# Reading a minibinder interface on archaeal ribonuclease P protein component 3

The binder covers a mostly helical surface of archaeal ribonuclease P protein component 3, where valine, alanine and aromatic side chains lie beside a loop and several charged residues. The target is a subunit of the enzyme that trims the 5′ ends of precursor tRNAs.

Target sequence: MQHIYSAVDMRGIRNDYFKTVVSTEPNMGDYLALELTPETFSNRRSRIREANPDIVYAQGKDLSFNRQVLESPEIDVLSRPYPIDDTLARLASRNGTAFEICVAPLRSMRGYVRARHFQSLMKTIELALRRDVDIVITSGASSPMDVFTPRELVAFGVVLGMDYPQAKASVTAIPRAVLGVDSR

Starting minibinder, 69 residues: MERPKQLVEELNAAAPNDIGIVLKIMAAYEEFSKEERAALKKLLREHGTSPEMVAQLFSFIKKVEKAEQ

Co-folded model of the target and the binder:
């Protein structure tokens, strides 16, 4: 039902499809995320203090860095959560770090790069589901023309290997829990 | 049976890497009747201009149908 789709896009801009939107740009969403990169991660405490964000993301890079992210209690979401192996999925589950599965990177990919990216997403999802890691599915919209509907994000999860209840939860209950907002 | 035809026309007009039209089609497929699904599959086989996109869509259709079981 569409009203049960009081859906959340944890990476986007405000629009008519989602009740709640998190943006990395100030004043573009209902909540502000700070995204740390591998280059800014060592300064994370200072950057978190300065930005005063509602939620903190760290962008994945490689197994070694991704482990460092998952060991850091300041990080709520690992964005671009690849590569991931079973050990890192167990760590994410234990520490309560969510994985973000975002559509936007695919917009600029073709051929082999695109196929490898789908493969990475499917592997990440398989490991996350096996280890009960929270998954959030996001549009990555930076303009109104890039917005996806909640149903399109659910379809994205399903084609990547999720069942329907899990894909729906990844745009509804799971993002709400990760943000700490209650639908009541 | 306008919706499946329109979607395949949009697919054929889109860039080969357009994830947007792919997800639009897959979201529609989930809500489609058996007749609309059959029409979409037939139109993809007969009129899809990109073999790579058609193959991707059939792979995704298989995943949706598996998820419904």
């Amino acid at each position: 039902m569409q009203h049960i789709y009081s859906a959340v896009d944890m990476r986007g801009i405000r629009n008519d499809y989602f009740k709640t939107v998190v943006s990395t740009e100030p004043n573009m969403g209902d909540y502000l995320a700070l995204e740390l990169t591998p280059e800014t991660f060592s300064n994370r405490r200072s950057r978190i203090r300065e930005a005063n964000p509602d939620i903190v993301y760290a962008q994945g890079k490689d197994l070694s860095f991704n482990r460092q992210v998952l060991e850091s209690p300041e990080i709520d979401v690992l964005s671009r959560p690849y590569p991931i192996d079973d050990t890192l999925a167990r760590l994410a589950s234990r520490n309560g770090t969510a994985f973000e599965i975002c559509v936007a990177p695919l917009r600029s990919m073709r051929g082999y790069v695109r196929a490898r990216h789908f493969q990475s997403l499917m592997k990440t999802i398989e490991l996350a589901l096996r280890r009960d890691v929270d998954i959030v599915i996001t549009s990555g919209a930076s303009s109104p023309m890039d917005v996806f509907t909640p149903r399109e994000l659910v379809a994205f999860g399903v084609v990547l290997g999720m069942d329907y209840p899990q894909a729906k939860a990844s745009v509804t209950a799971i993002p709400r829990a990760v943000l700490g907002v209650d639908s009541r | 049976m306008e919706r499946p035809k329109q979607l395949v026309e949009e697919l054929n007009a889109a860039a080969p890497n357009d994830i947007g039209i792919v997800l639009k089609i897959m979201a529609a497929y989930e809500e489609f009747s058996k007749e609309e699904r059959a029409a979409l599959k037939k139109l993809l086989r007969e009129h899809g201009t990109s073999p790579e996109m058609v193959a991707q869509l059939f792979s995704f259709i298989k995943k949706v149908e598996k998820a419904e079981q």

All structures and outcomes here are computed predictions, and none comes from an experiment. Each step mutates the running best and is compared with it. Residues numbered above 100 belong to the target, and the others named here belong to the binder.

## The contact faces of binder helices 2 and 4

Step 1 is I19Y+M26F+E30I+Q56R. In the starting design, I19 rests against target V103, L106 and R107, and E30 against Y164. M26 only grazes A155 and V159, as Q56 does R114 and F118.

The variant ranks far lower, and the prediction cannot place it reliably on the target. The new aromatic rings may be too bulky for this face of helix 2, but no single mutation can be blamed.

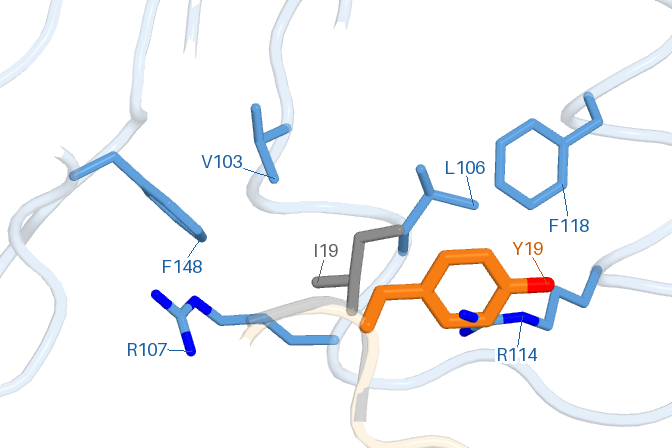
I19Y overlaid on the earlier pose near target V103, L106 and R107, with the old side chain gray, the new one orange and target residues blue. In every panel, a dashed line is a polar contact in that particular model; a bond that most other predictions lack is treated as absent in the text.

Step 2 makes one change in helix 4, F60L, where the phenylalanine lies against target F118 and V159. This design ranks lower. L60 keeps V159 but loses F118, and binder K63 slips off V159. New contacts from I19 to R114 and from E30 to A155 and V158 apparently do not compensate. With these neighbors, leucine probably fills the space less well than the ring.

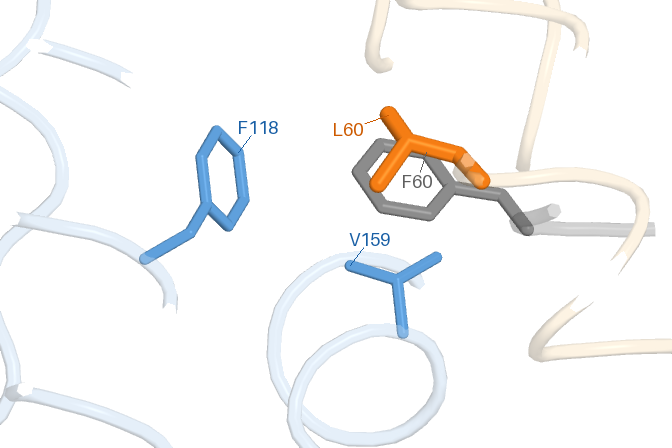
F60L beside target F118 and V159.

Step 3 tries K63M, replacing a helix 4 lysine that leans on target V159. It ranks far lower, with no dependable binding geometry. Methionine keeps a long, flexible chain but drops the charged tip, which suggests that nonpolar contact alone is not enough here.

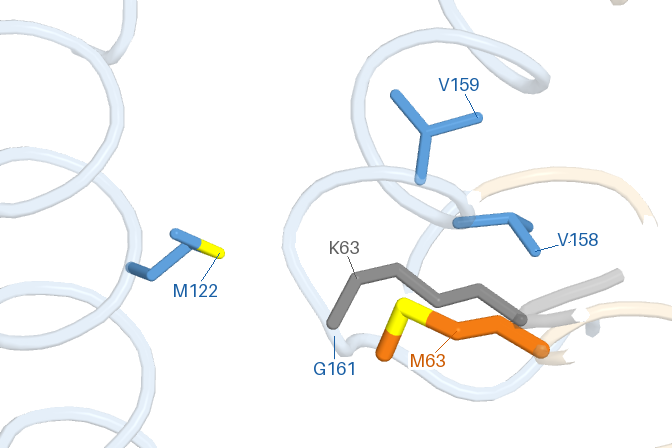
K63M superimposed on the earlier pose, near target M122, V158 and V159.

In step 4, K63A trims that same lysine, the one against V159, to a methyl group. Again the result ranks far lower and its placement is uncertain. Both a long and a short nonpolar replacement fare badly, so a polar end may matter at 63, although the lysine's contacts do not show why.

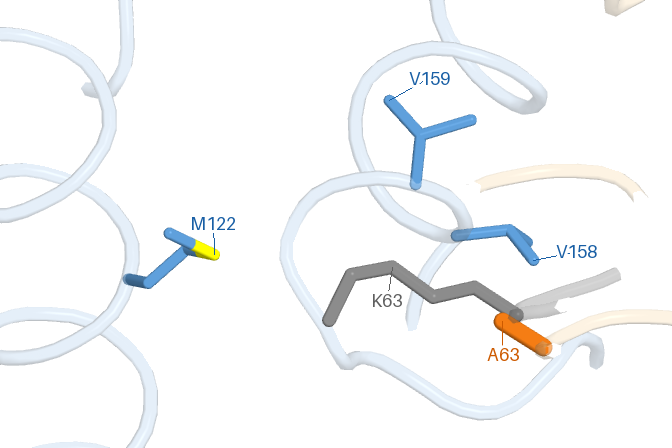
K63A overlaid on the earlier pose, with target M122, V158 and V159.

Step 5 combines D18N+L23F+E30F+Q56R. L23 sits among target V103, F148 and F156, and E30 meets Y164. D18 brushes R114, while Q56 brushes both R114 and F118.

The combination ranks far lower, leaving the starting design as the running best. F23 trades V103 for V159, I19 also loses V103, and N18 has no lasting contact. F30 reaches A155 and V158 as well as Y164, but R56 puts a positive charge beside R114. Repulsion and the loss of packing at V103 are both plausible costs.

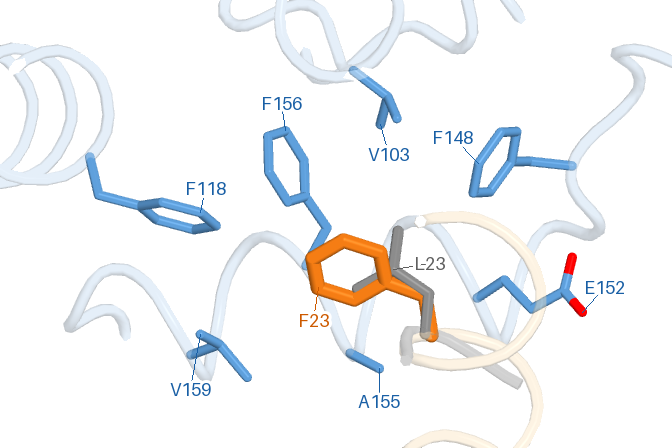
L23F among target V103, F148, F156 and V159.

## Helix 2 along the hydrophobic patch

Step 6 is M26I, at a methionine that only skims target A155 and V159. The design ranks higher and becomes the running best. I26 settles against A155. A likely explanation is that the shorter, branched side chain presents a firmer surface to the small alanine and has less flexibility to lose on binding.

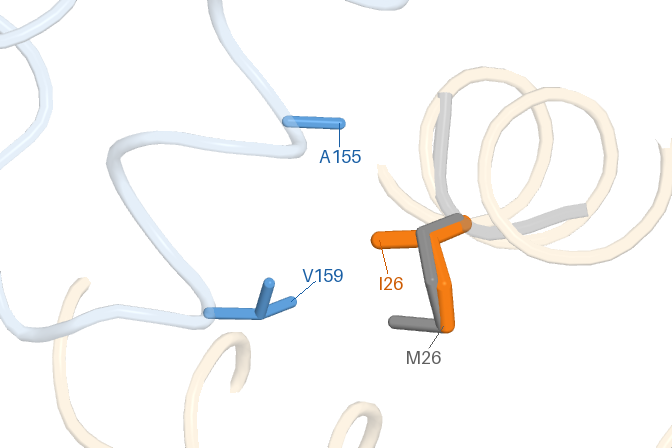
M26I next to target A155 and V159.

One helical turn along, step 7 makes E30M, where the glutamate lies against target Y164. This ranks higher, and M30 is carried forward with I26. Methionine retains Y164 and adds A155 and V158. These neighbors offer mostly nonpolar surface, which probably suits a flexible hydrophobic chain better than a carboxylate that prefers water.

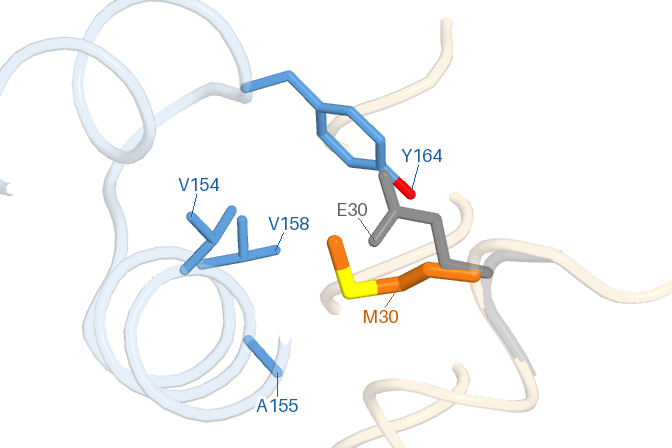
E30M with target A155, V158 and Y164.

Step 8 introduces I19R+I26T+Q56R+A67P. In the running best, I19 contacts target V103, L106 and R114, and I26 contacts A155. Q56 lightly meets R114 and F118, and A67 just reaches V158, M162 and D163.

It ranks far lower, and no trustworthy complex emerges. Chemistry offers several suspects that this step cannot separate: arginines near R114, a polar threonine at a nonpolar contact, and a proline that could fray the end of helix 4.

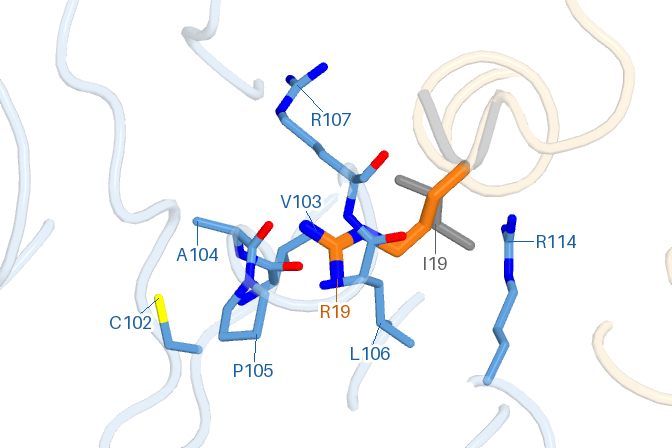
I19R placed on the earlier pose, near target V103, L106, R107 and R114.

Step 9 tests L23N alone, changing the leucine that nestles against target V103, F148 and F156. The mutant ranks far lower. N23 holds on to F148 only, and binder I19 loses L106. Asparagine is close to leucine in size, so the likely problem is a polar amide set against side chains that offer it no hydrogen bond partner.

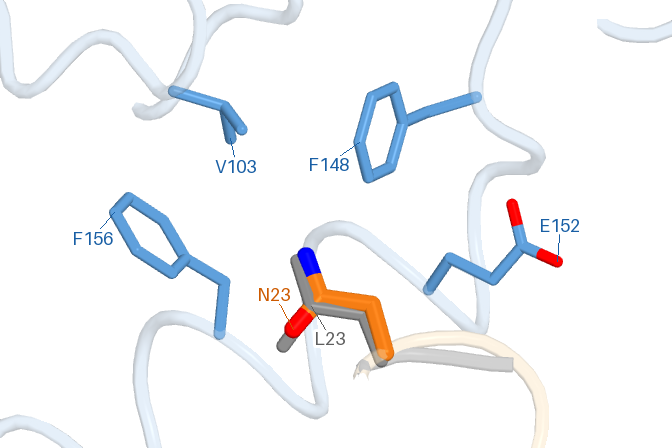
L23N facing target V103, F148 and F156.

## Helix 4 and the edges of the patch

Step 10 is Q6E+Q56E+F60L+K63N. Q6, in helix 1, has no persistent target contact, and Q56 sits at the fringe of target R114 and F118. F60 lies against F118 and V159, and K63 against V159.

The set ranks higher, and all four mutations enter the running best. E56 forms a salt bridge with R114. N63 stays against V159 and hydrogen bonds to its backbone, L60 contacts both F118 and V159, and E6 remains uninvolved. Elsewhere, I26 gains V159, while binder E52 gains a salt bridge with R110 and a hydrogen bond to the G111 backbone.

The new polar pairings are a plausible source of the gain, though no mutation is isolated. Notice that F60L ranks lower alone and loses F118, yet keeps that contact here. A mutation's effect can depend on its company.

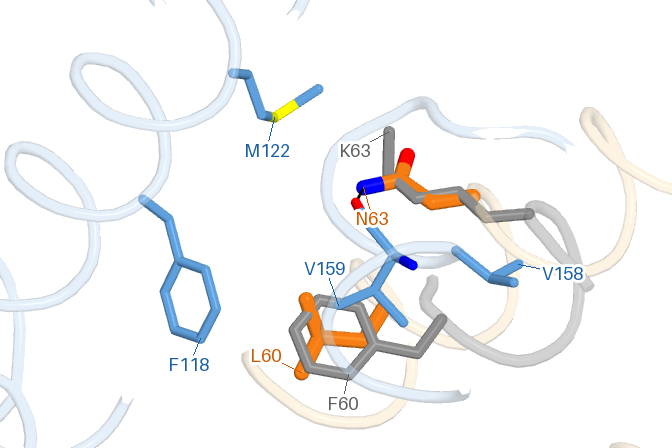
K63N and F60L near target F118, M122, V158 and V159.

Step 11 applies G20A+M30H+E56Y+A67M. Beforehand, M30 spans target A155, V158 and Y164, and E56 pairs with R114. G20 has marginal contact with F148, as A67 has with V158 and M162.

This variant ranks far lower. H30 hydrogen bonds to Y164 but gives up A155 and V158, and Y56 merely grazes F118, with the salt bridge gone. E52 loses R110 and G111, and I19 loses V103. There is new packing, from A20 to F148, M67 to V158, E31 to R151 and V64 to Y164, but it seems a poor exchange for the lost charge pairs and hydrophobic coverage.

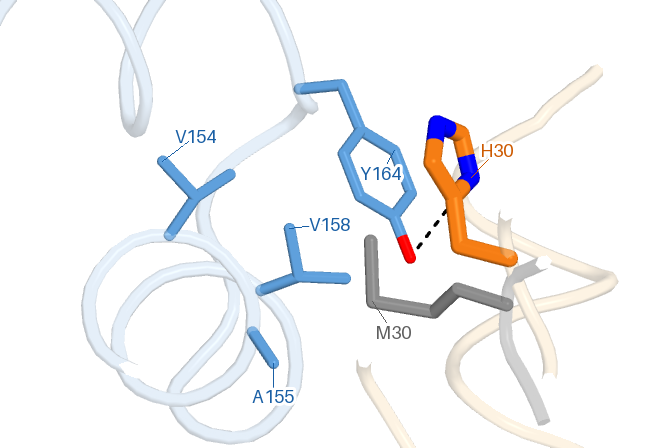
M30H beside target A155, V158 and Y164.

## The binder's loops

Step 12 makes G48A, at a loop glycine with no stable contact to the target. The ranking is essentially unchanged, and the running best keeps its glycine. A48 does not engage the target either, so the extra methyl group probably has little to influence.

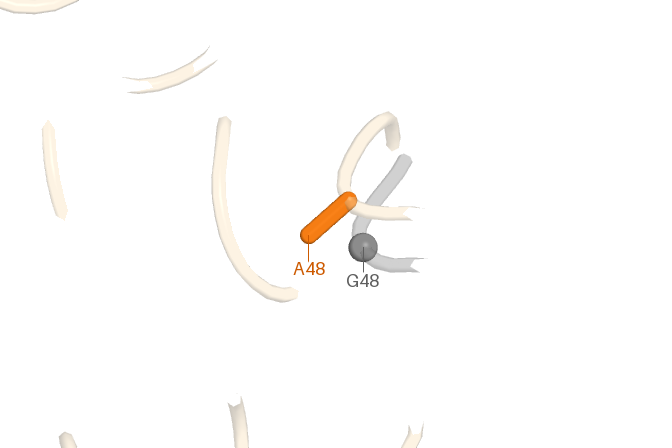
G48A, with no target residue near enough to be shown.

Step 13 is N17K+D18A+N63F+A67S. Loop residue N17 hydrogen bonds to the backbone of target R107 and, through its own backbone, to R114. N63 lies against V159 and bonds to its backbone. D18 skims R114, and A67 skims V158 and M162.

The result ranks far lower. K17 rests on S108 and R110, and F63 on M122 and V159, but the hydrogen bonds at both positions are gone. A18 has no regular contact and S67 stays marginal, while I19 gains F118 and E31 gains R151. Losing the hydrogen bonds probably outweighs the added packing, and a lysine among target arginines may add to the cost.

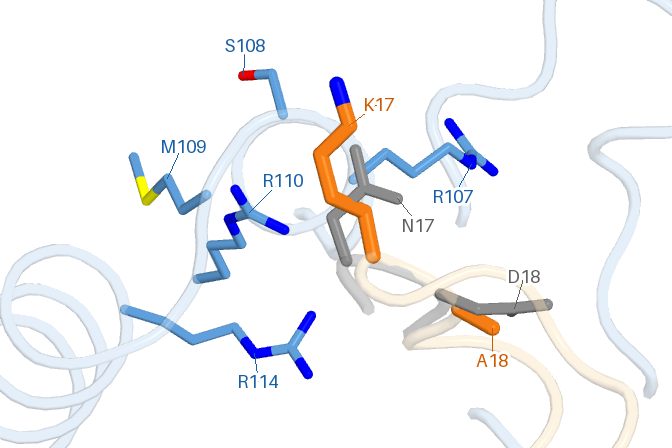
N17K and D18A alongside target R107, S108, R110 and R114.

## The target surface around Y164 and R114

Step 14 puts M30Y in place of the methionine that covers target A155, V158 and Y164. Tyrosine ranks lower. It contacts only Y164, suggesting that this rigid, hydroxyl-bearing side chain follows the surface less well. Rings are not necessarily excluded, since F30 reaches the same residues as methionine in step 5, though within a design that ranks far lower.

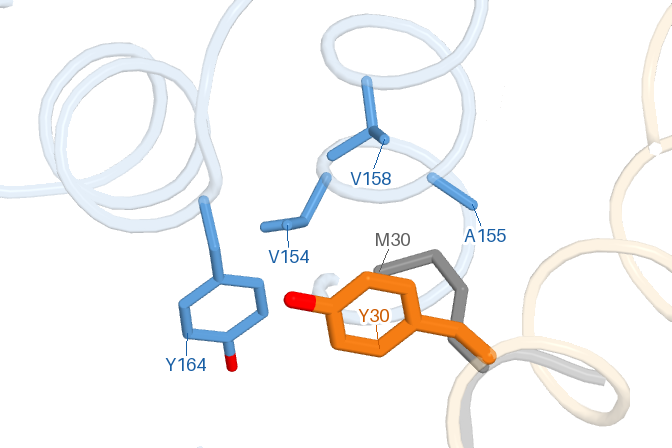
M30Y near target A155, V158 and Y164.

Step 15 brings D18N+E56R+V64L+A67Q. E56 is the salt bridge partner of target R114. The others make only glancing contacts: D18 with R114, V64 with V158 and V159, and A67 with V158 and M162.

Together they rank far lower. R56 now faces R114 with the same charge, E52 loses R110 and G111, and I19 loses L106. N18 has no settled contact, L64 brushes V158, and Q67 meets G161. The charge reversal is the most natural suspect, although it is not tested alone.

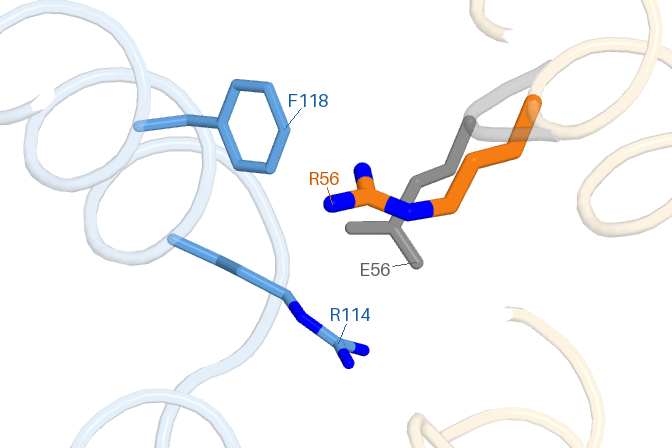
E56R with target R114 and F118.

Step 16 is D18E+I19L+A27G+E56K. I19 fits against target V103, L106, R107 and R114, and A27 against E152. E56 pairs with R114, which D18 touches only lightly.

The design ranks far lower. L19 retains only L106, G27 just skims R151 and A155, E18 makes no sustained contact, and K56 brings positive charge close to R114. L23 loses V103 and E52 again loses its partners, despite gains from L23 to E152, M30 to V154 and E31 to R151. Repulsion, a poorer fit at 19 and a helix-loosening glycine could each contribute.

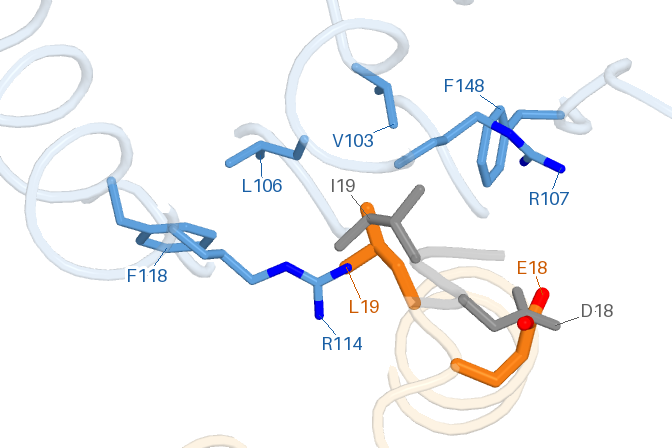
I19L and D18E near target V103, L106, R107 and R114.

## The interface as a whole

The best design overall comes from step 10. It carries Q6E+M26I+E30M+Q56E+F60L+K63N, ranks far higher than the start, and has a confidently predicted interface.

Final sequence: MERPKELVEELNAAAPNDIGIVLKIIAAYMEFSKEERAALKKLLREHGTSPEMVAELFSLIKNVEKAEQ

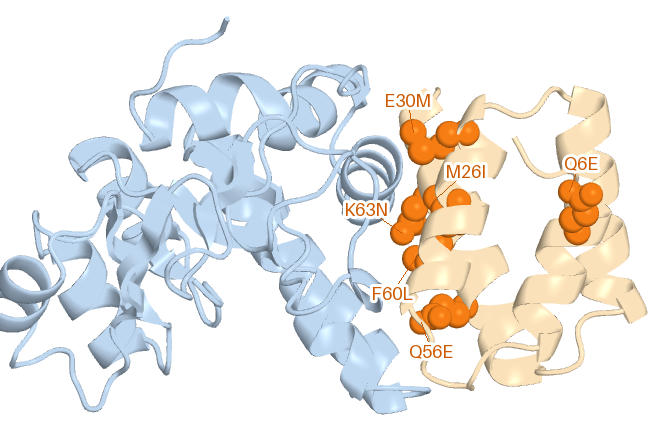
The final complex, with the target pale blue, the binder pale orange and side chains that differ from the start as orange spheres.

The predictions favor a nonpolar stripe along binder helix 2. I19 covers target V103 and L106, L23 meets V103, F148 and F156, I26 sits on A155 and V159, and flexible M30 spans A155, V158 and Y164. Single mutations support the choices at 23, 26 and 30. On helix 4, position 60 is best served by a hydrophobic side chain that reaches both F118 and V159.

Around that center, the favored design uses polar groups with specific partners. Asparagines at 17 and 63 bond to the target backbone, and glutamates at 52 and 56 pair with R110 and R114. The evidence for these comes mainly from combined mutations.

The predictions argue against a polar residue at 23, tyrosine at 30 and nonpolar replacements at 63. Positive charge at 56 and replacement of I19 are also worth avoiding: every variant with either ranks far lower, though always alongside other mutations.